The binder, a nanobody, covers a mixed patch on its target. A greasy stretch of β-strand forms the floor, positively charged arginines lie close by, and a loop rich in proline and glycine runs along one side. The target is a cytochrome P450 from Cyanobacteriota, possibly a single domain of it. The structures and the outcomes below were all computed, and no experiment stands behind them.

Target sequence: MFQDPTQGAIAPTHSPAPLPEHNYEYGRHMLFGTLSFVQITIKLLHKLNYAEPNDWSRPLPTGQPNEVMAILTKKVRID
Starting nanobody: QVQLQESGGGLVQPGGSLRLSCAASGSVSRNNIMGWYRQTPGNQRELVATIFFNGRIYYADSLKGRFTISRENAENTVYLQMNSLKPEDTAIYYCKYIEFGRGRDYYDYWGQGTQVTVSS

Predicted starting complex, target first:
Amino acid sequence: MFQDPTQGAIAPTHSPAPLPEHNYEYGRHMLFGTLSFVQITIKLLHKLNYAEPNDWSRPLPTGQPNEVMAILTKKVRID
Amino acid sequence: QVQLQESGGGLVQPGGSLRLSCAASGSVSRNNIMGWYRQTPGNQRELVATIFFNGRIYYADSLKGRFTISRENAENTVYLQMNSLKPEDTAIYYCKYIEFGRGRDYYDYWGQGTQVTVSS
Repeated sequence: MFQDPTQGAIAPTHSPAPLPEHNYEYGRHMLFGTLSFVQITIKLLHKLNYAEPNDWSRPLPTGQPNEVMAILTKKVRID
Repeated sequence: QVQLQESGGGLVQPGGSLRLSCAASGSVSRNNIMGWYRQTPGNQRELVATIFFNGRIYYADSLKGRFTISRENAENTVYLQMNSLKPEDTAIYYCKYIEFGRGRDYYDYWGQGTQVTVSS
């Protein structure tokens, strides 16, 4: 006489463990150029999903002829 | 929120020197642009010099070599060293502070001005 060893495995998974925390840092991008260059670059970075256009400052004249700058403060993952 | 106090103006002979100071206080951030402008009666304020929070400096072309802007970040103070002064440098000198907010906005603050008079 033999016994059937078909006792089922304990099912179900528990909730997944929390994901590990990641290290972040804040930085600033300073973008200098003609108004056209600055505007086009902001649009390209948006197309690449890097930053929203409204996250950039308005263009600020630098004091050099035909030069403006804009600033983006951005949080980035470093690990 | 930001207050600016200029000092160091006065009367000086042609060829002389002055050093202007501008101290920023209140809700000052490290991410700012500071500079000096000057104004004669009946004219718009004109840029003299600017210093960015990353250390970039700009001078108006006509003043290059005679004026030097510098910054002491621990005290939020900028200086304008003015050498070889000429009568045409006579003006009210204003300190300017620009603070970047989040997103699109930036905000300008102006000092009360300090008089520089270059006369024999």

Residues are numbered sequentially along each chain. On the target, M30, F32, M69 and I71 supplied the greasy floor, R28 and R58 the positive charge, and S57 to Q64 most of the loop. The starting binder set F52 and F53 (CDR2) and F100 (CDR3) against the floor. Its R56 paired with the target's E67, while G103, R104 and Y106 (CDR3) followed the loop. This design was the first template.

## Mutant 1: G to T at position 103

G103 sits in CDR3, where its backbone hydrogen-bonded with the backbone of the target's S57. The swap added a branched, polar side chain where there had been none. With T at position 103, the overall complex was predicted to be more loosely bound, so the template stayed as it was. The model gave no pose reliable enough to read contacts from. One plausible reason is that the added bulk had no room so close to the loop.

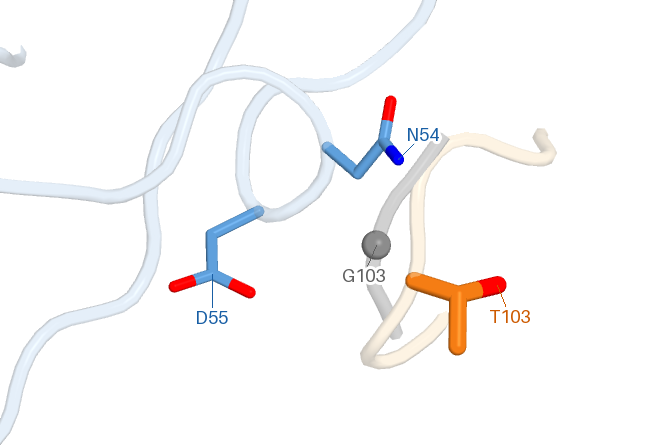
G to T at position 103 near the target's N54 and D55, laid onto the earlier design's pose; the old side chain is gray, the new one orange and the target's residues blue. In every panel, a dashed line is a polar contact in that particular model; some don't hold up in repeat predictions, and the text doesn't count them.

## Mutant 2: F to M at position 53

F53, in CDR2, lay against the target's R28, M30 and I71. The swap exchanged a rigid aromatic ring for a flexible, still greasy chain. The F to M substitution was predicted to enhance affinity for the target, and it became the new template. M53 touched the same three residues. Nearby, the backbone of R30 gained a hydrogen bond to the target's R28, N31 gained one to T73, and I33 now rested on M69. Methionine's flexibility may have suited this spot better than the ring did.

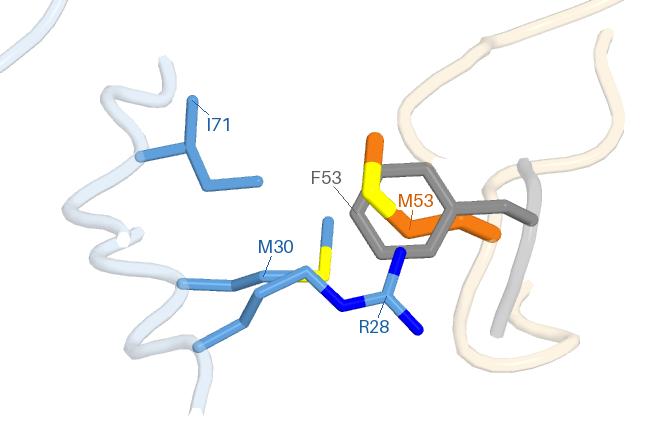
F to M at position 53, with the target's R28, M30 and I71.

## Mutant 3: I to V at 33, Y to V at 58, I to V at 98

This mutant carried three swaps to valine. In the template, I33 (CDR1) rested on the target's M69 and I98 (CDR3) on L60. Y58 (CDR2) lay over G63 and Q64, and its side chain hydrogen-bonded to the backbone of G63. The triple variant was predicted to gain affinity, and all three swaps were carried forward. V33 now met L60, V98 stayed on L60, and V58 kept G63 and Q64 but lost the hydrogen bond. R104 gained a backbone hydrogen bond with the target's N54, and the backbone of Y106 gained one to R58. The gain belongs to the set, since no swap was tried alone.

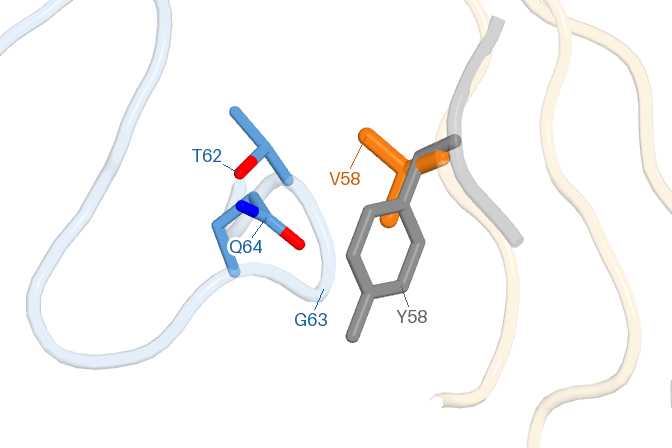
Y to V at position 58, with the target's T62, G63 and Q64.

## Mutant 4: V to P at 98, R to S at 102, R to K at 104

All three swaps fell in CDR3. V98 rested on the target's L60, and R102 made only slight contact with Y26 and T73. R104 lay against N54 and R58 and hydrogen-bonded with both, backbone to backbone. Together the swaps likely made the binder, relative to the template, a much looser one, and they were dropped. No dependable pose came out, so the contacts cannot say which swap did the harm. Proline, which stiffens a backbone and cannot donate a backbone hydrogen bond, is one suspect.

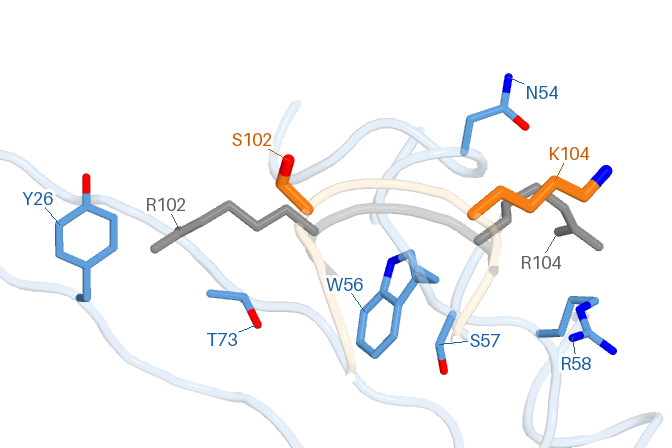
R to K at position 104 and R to S at position 102, with the target's Y26, N54, W56, S57, R58 and T73.

## Mutant 5: F to Y at 52, F to N at 100, R to V at 102

F52 (CDR2) was buried among the target's M30, F32, T62 and M69, and F100 (CDR3) among S57, L60, M69 and I71. R102 still made only slight contact with Y26 and T73. With these three swaps, the overall complex was predicted to be far more loosely bound, and the template was kept. Again there was no pose to trust. Asparagine at 100 put a polar group where a greasy ring had been, a likely cost, though the swaps cannot be separated.

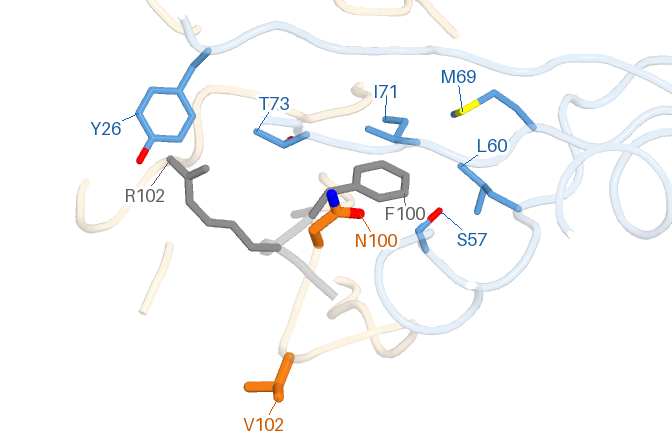
F to N at position 100 and R to V at position 102, laid onto the earlier design's pose, with the target's Y26, S57, L60, M69, I71 and T73.

## Mutant 6: F to R at position 52

Here position 52 was changed alone. F52 filled the greasy pocket between the target's M30, F32, T62 and M69, and the swap put a long, positively charged chain there. The F to R substitution was predicted to reduce affinity for the target severely, and it was not kept. The model found no convincing pose. The likely reason is charge: arginine is costly to bury among greasy side chains.

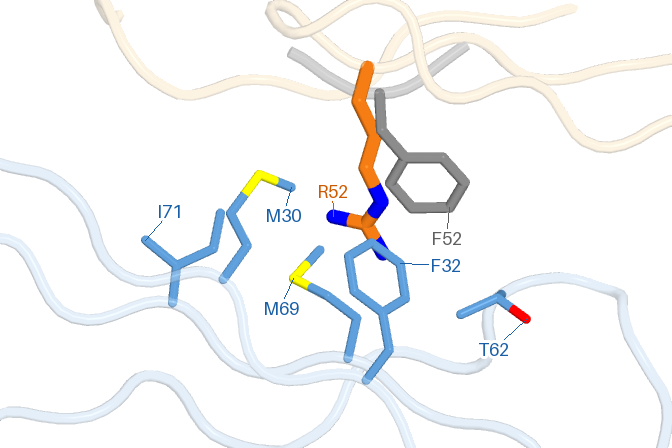
F to R at position 52, laid onto the earlier design's pose, with the target's M30, F32, T62, M69 and I71.

## Mutant 7: E to K at position 99

E99 lies in CDR3 between two residues that face the target, yet it had no steady contact of its own. The swap reversed its charge from negative to positive. The E to K variant was predicted to gain affinity, and it became the new template. K99 made no steady contact either, so the contacts do not explain the gain.

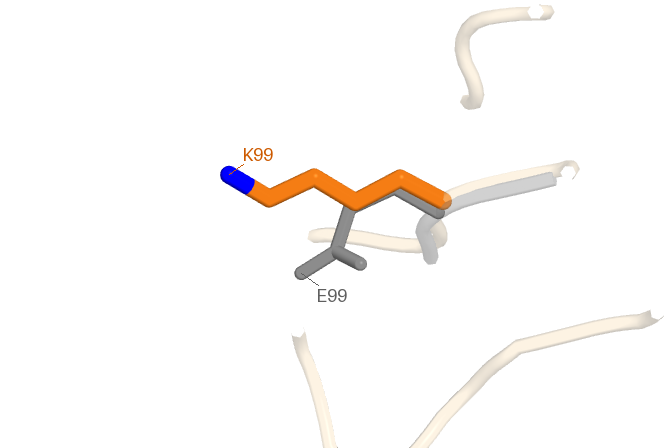
E to K at position 99, where no target residue is close enough to be drawn.

## Mutant 8: V to A at position 33

V33, in CDR1, rested on the target's L60. Alanine is also greasy but smaller. The swap likely made the binder, relative to the template, a looser one, and V33 stayed. A33 reached nothing steadily, V98 also lost L60, and F52 lost F32, while V58 picked up T62. The shorter side chain probably left a gap beside L60.

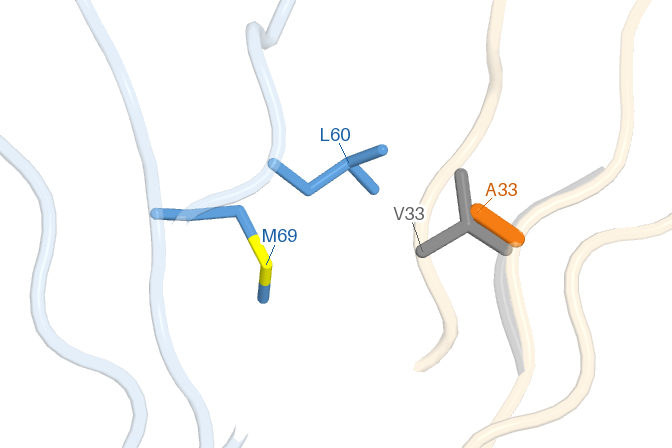
V to A at position 33, with the target's L60 and M69.

## Mutant 9: V to I at 33, R to K at 56, Y to G at 106

V33 rested on the target's L60. R56 (CDR2) lay on F32 and formed a salt bridge with E67. Y106 (CDR3) covered R58, P59 and L60, with a backbone hydrogen bond to R58 and a side-chain one to the backbone of P59. With these swaps, the overall complex was predicted to be far more loosely bound, and none was kept. K56 preserved both the F32 contact and the salt bridge, and I33 moved to M69. G106 touched nothing steadily, and R104 lost its backbone hydrogen bond with R58. The missing tyrosine side chain is the likeliest cause, though this mutant does not isolate it.

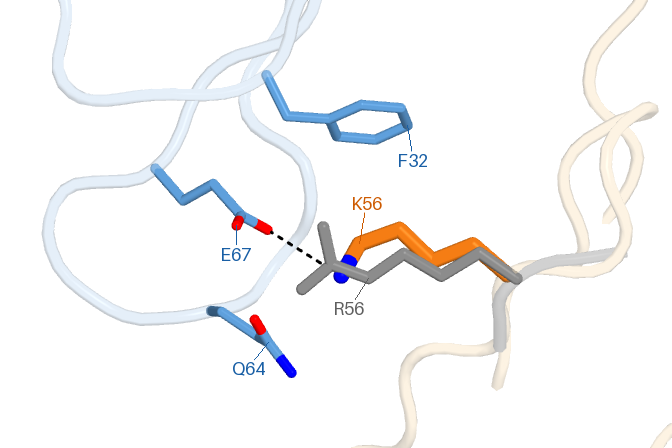
R to K at position 56, with the target's F32, Q64 and E67.

## Mutant 10: R to W at 30, V to Y at 33, M to W at 53

These swaps brought three large aromatic side chains to one side of the interface. R30 (CDR1) had only brushed the target's R28, V33 rested on L60, and M53 lay against R28, M30 and I71. The triple substitution was predicted to reduce affinity sharply, and the template stood. W30 now lay on R28 and Y33 kept L60, but W53 lost I71, as did N31. V98 lost L60 and Y106 lost P59. So much added bulk may have pushed neighbors out of place.

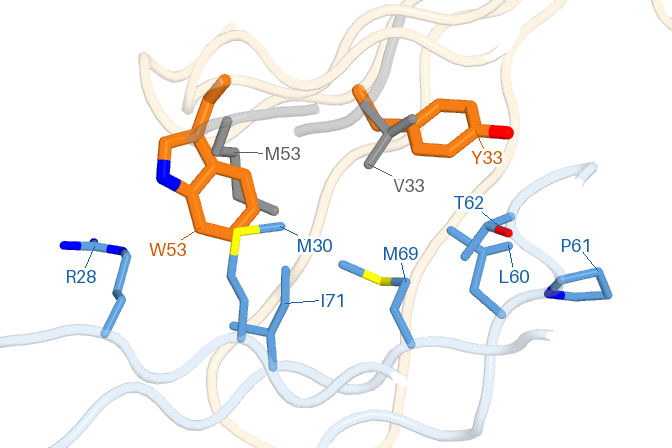
M to W at position 53 and V to Y at position 33, with the target's R28, M30, L60, P61, T62, M69 and I71.

## Mutant 11: N to E at 31, N to S at 54, Y to H at 106

N31 (CDR1) hydrogen-bonded to the target's R28 and T73 and lay on I71. The binder's N54 (CDR2) rested on M30, and Y106 held R58, P59 and L60 as before. The variant was predicted to lose a great deal of affinity, and it was set aside. E31 did form a salt bridge with R28, but the bond to T73 was gone. S54 only grazed M30 and F32, and H106 no longer touched P59. One new charge pair evidently did not make up for the rest.

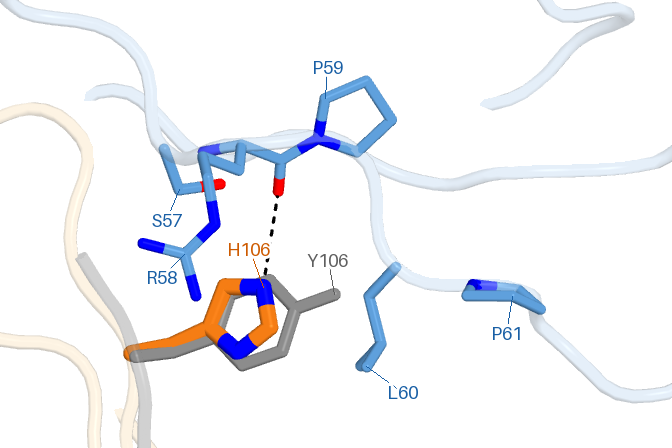
Y to H at position 106, with the target's S57, R58, P59, L60 and P61.

## Mutant 12: N to I at 31, N to F at 54, V to T at 58

N31 again offered its hydrogen bonds to the target's R28 and T73, the binder's N54 rested on M30, and V58 lay over G63 and Q64. The three swaps likely made the binder, relative to the template, a far looser one, and they were discarded. T58 gained a hydrogen bond to the backbone of T62, and F54 reached R28 as well as M30. I31 kept only its packing on R28, while F52 lost M30 and M53 lost R28. Losing the polar group at 31 may have contributed.

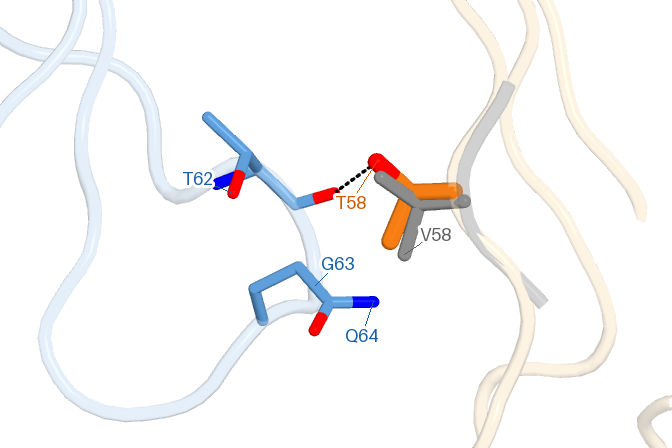
V to T at position 58, with the target's T62, G63 and Q64.

## Mutant 13: Y to A at position 106

This swap tested position 106 alone, cutting the tyrosine back to a stub. Y106 had covered the target's R58, P59 and L60 and hydrogen-bonded to the backbones of R58 and P59. With A at position 106, the overall complex was predicted to be more loosely bound, and Y106 stayed. A106 barely met R58, and R104 lost its backbone hydrogen bond with R58. The loss of the large aromatic side chain is the probable reason.

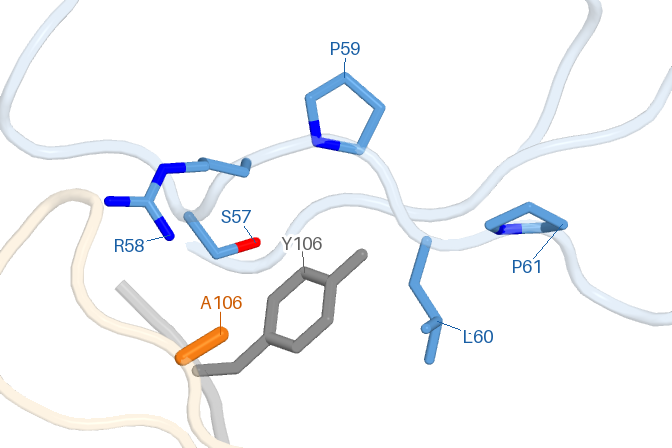
Y to A at position 106, with the target's S57, R58, P59, L60 and P61.

## Mutant 14: N to A at 31, N to L at 54, Y to F at 106

N31 held the target's R28 and T73, the binder's N54 rested on M30, and Y106 covered R58, P59 and L60. Phenylalanine differs from tyrosine only in lacking the hydroxyl. The combined substitution was predicted to reduce affinity, and the template was unchanged. F106 kept R58 and L60 but lost P59, A31 kept only packing on R28, and L54 stayed on M30. Lost side-chain hydrogen bonds at 31 and 106 fit the result, but their shares are unknown.

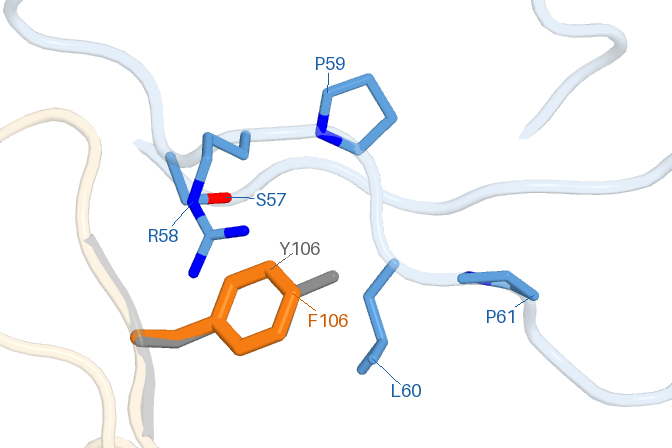
Y to F at position 106, with the target's S57, R58, P59, L60 and P61.

## Mutant 15: F to W at position 100

F100 sat among the target's S57, L60, M69 and I71. Tryptophan is also aromatic, but larger. The F to W variant was predicted to lose much of its affinity, and F100 was retained. W100 kept every one of those contacts and even added a hydrogen bond to S57, yet V33 and V98 both lost L60. The bigger ring probably crowded its neighbors.

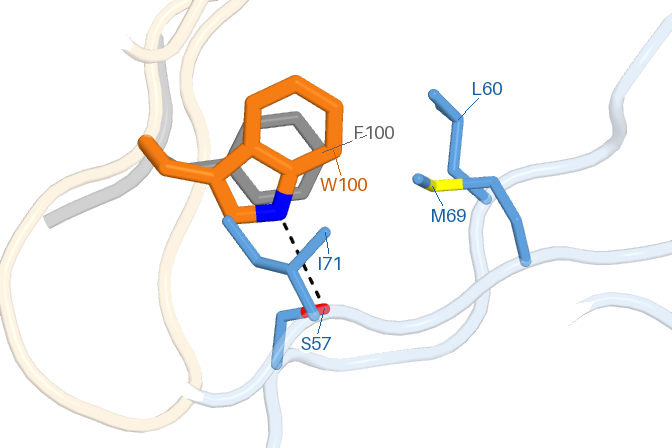
F to W at position 100, with the target's S57, L60, M69 and I71.

## Mutant 16: N to F at 54, V to T at 58, R to P at 102

The binder's N54 rested on the target's M30, V58 lay over G63 and Q64, and R102 now had no steady contact. Together the swaps likely made the binder, relative to the template, a looser one, and they were not adopted. F54 gained R28 and T58 kept G63 and Q64, but F52 lost M30. The contacts do not show which swap mattered most.

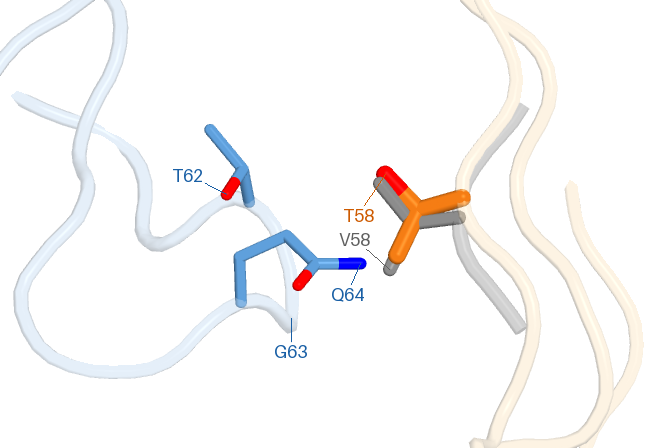
V to T at position 58, with the target's T62, G63 and Q64.

## The final design

The best design overall was the E to K mutant at position 99, which also carried M53, V33, V58 and V98. It was predicted to bind far better than the starting nanobody.

Final nanobody: QVQLQESGGGLVQPGGSLRLSCAASGSVSRNNVMGWYRQTPGNQRELVATIFMNGRIVYADSLKGRFTISRENAENTVYLQMNSLKPEDTAIYYCKYVKFGRGRDYYDYWGQGTQVTVSS

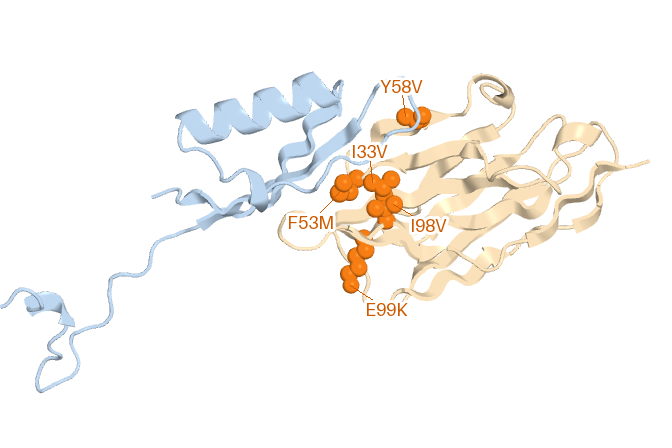
The whole final complex, with the target pale blue, the binder pale orange and the side chains that differ from the start shown as orange spheres.

## What this target wants from a binder

The predictions favor greasy side chains of fitted size over the target's strand floor. Position 52 wants phenylalanine, and a charge there should be avoided. Position 100 also wants phenylalanine, since even tryptophan was predicted to be much worse. Position 53 favors methionine over phenylalanine. Valine suits 33, where alanine was too small. Valines at 58 and 98 arrived in a set that helped, so their separate worth is unproven.

Along the loop, the predictions favor tyrosine at 106, where alanine alone was worse and glycine, histidine and phenylalanine all appeared in weaker combinations. They also favor glycine at 103, close to S57. Keeping asparagine at 31 and 54 looks prudent, as does keeping arginine at 104, though their replacements were only tried in company. At 56, a positive charge facing E67 makes sense, and lysine kept that contact, but its own effect is unknown. Lysine at 99 was favored over glutamate for reasons the contacts do not reveal.

Above all, a new contact is not a gain in itself: several mutants added a hydrogen bond or a salt bridge and were still predicted to bind less well, often as neighboring contacts were lost.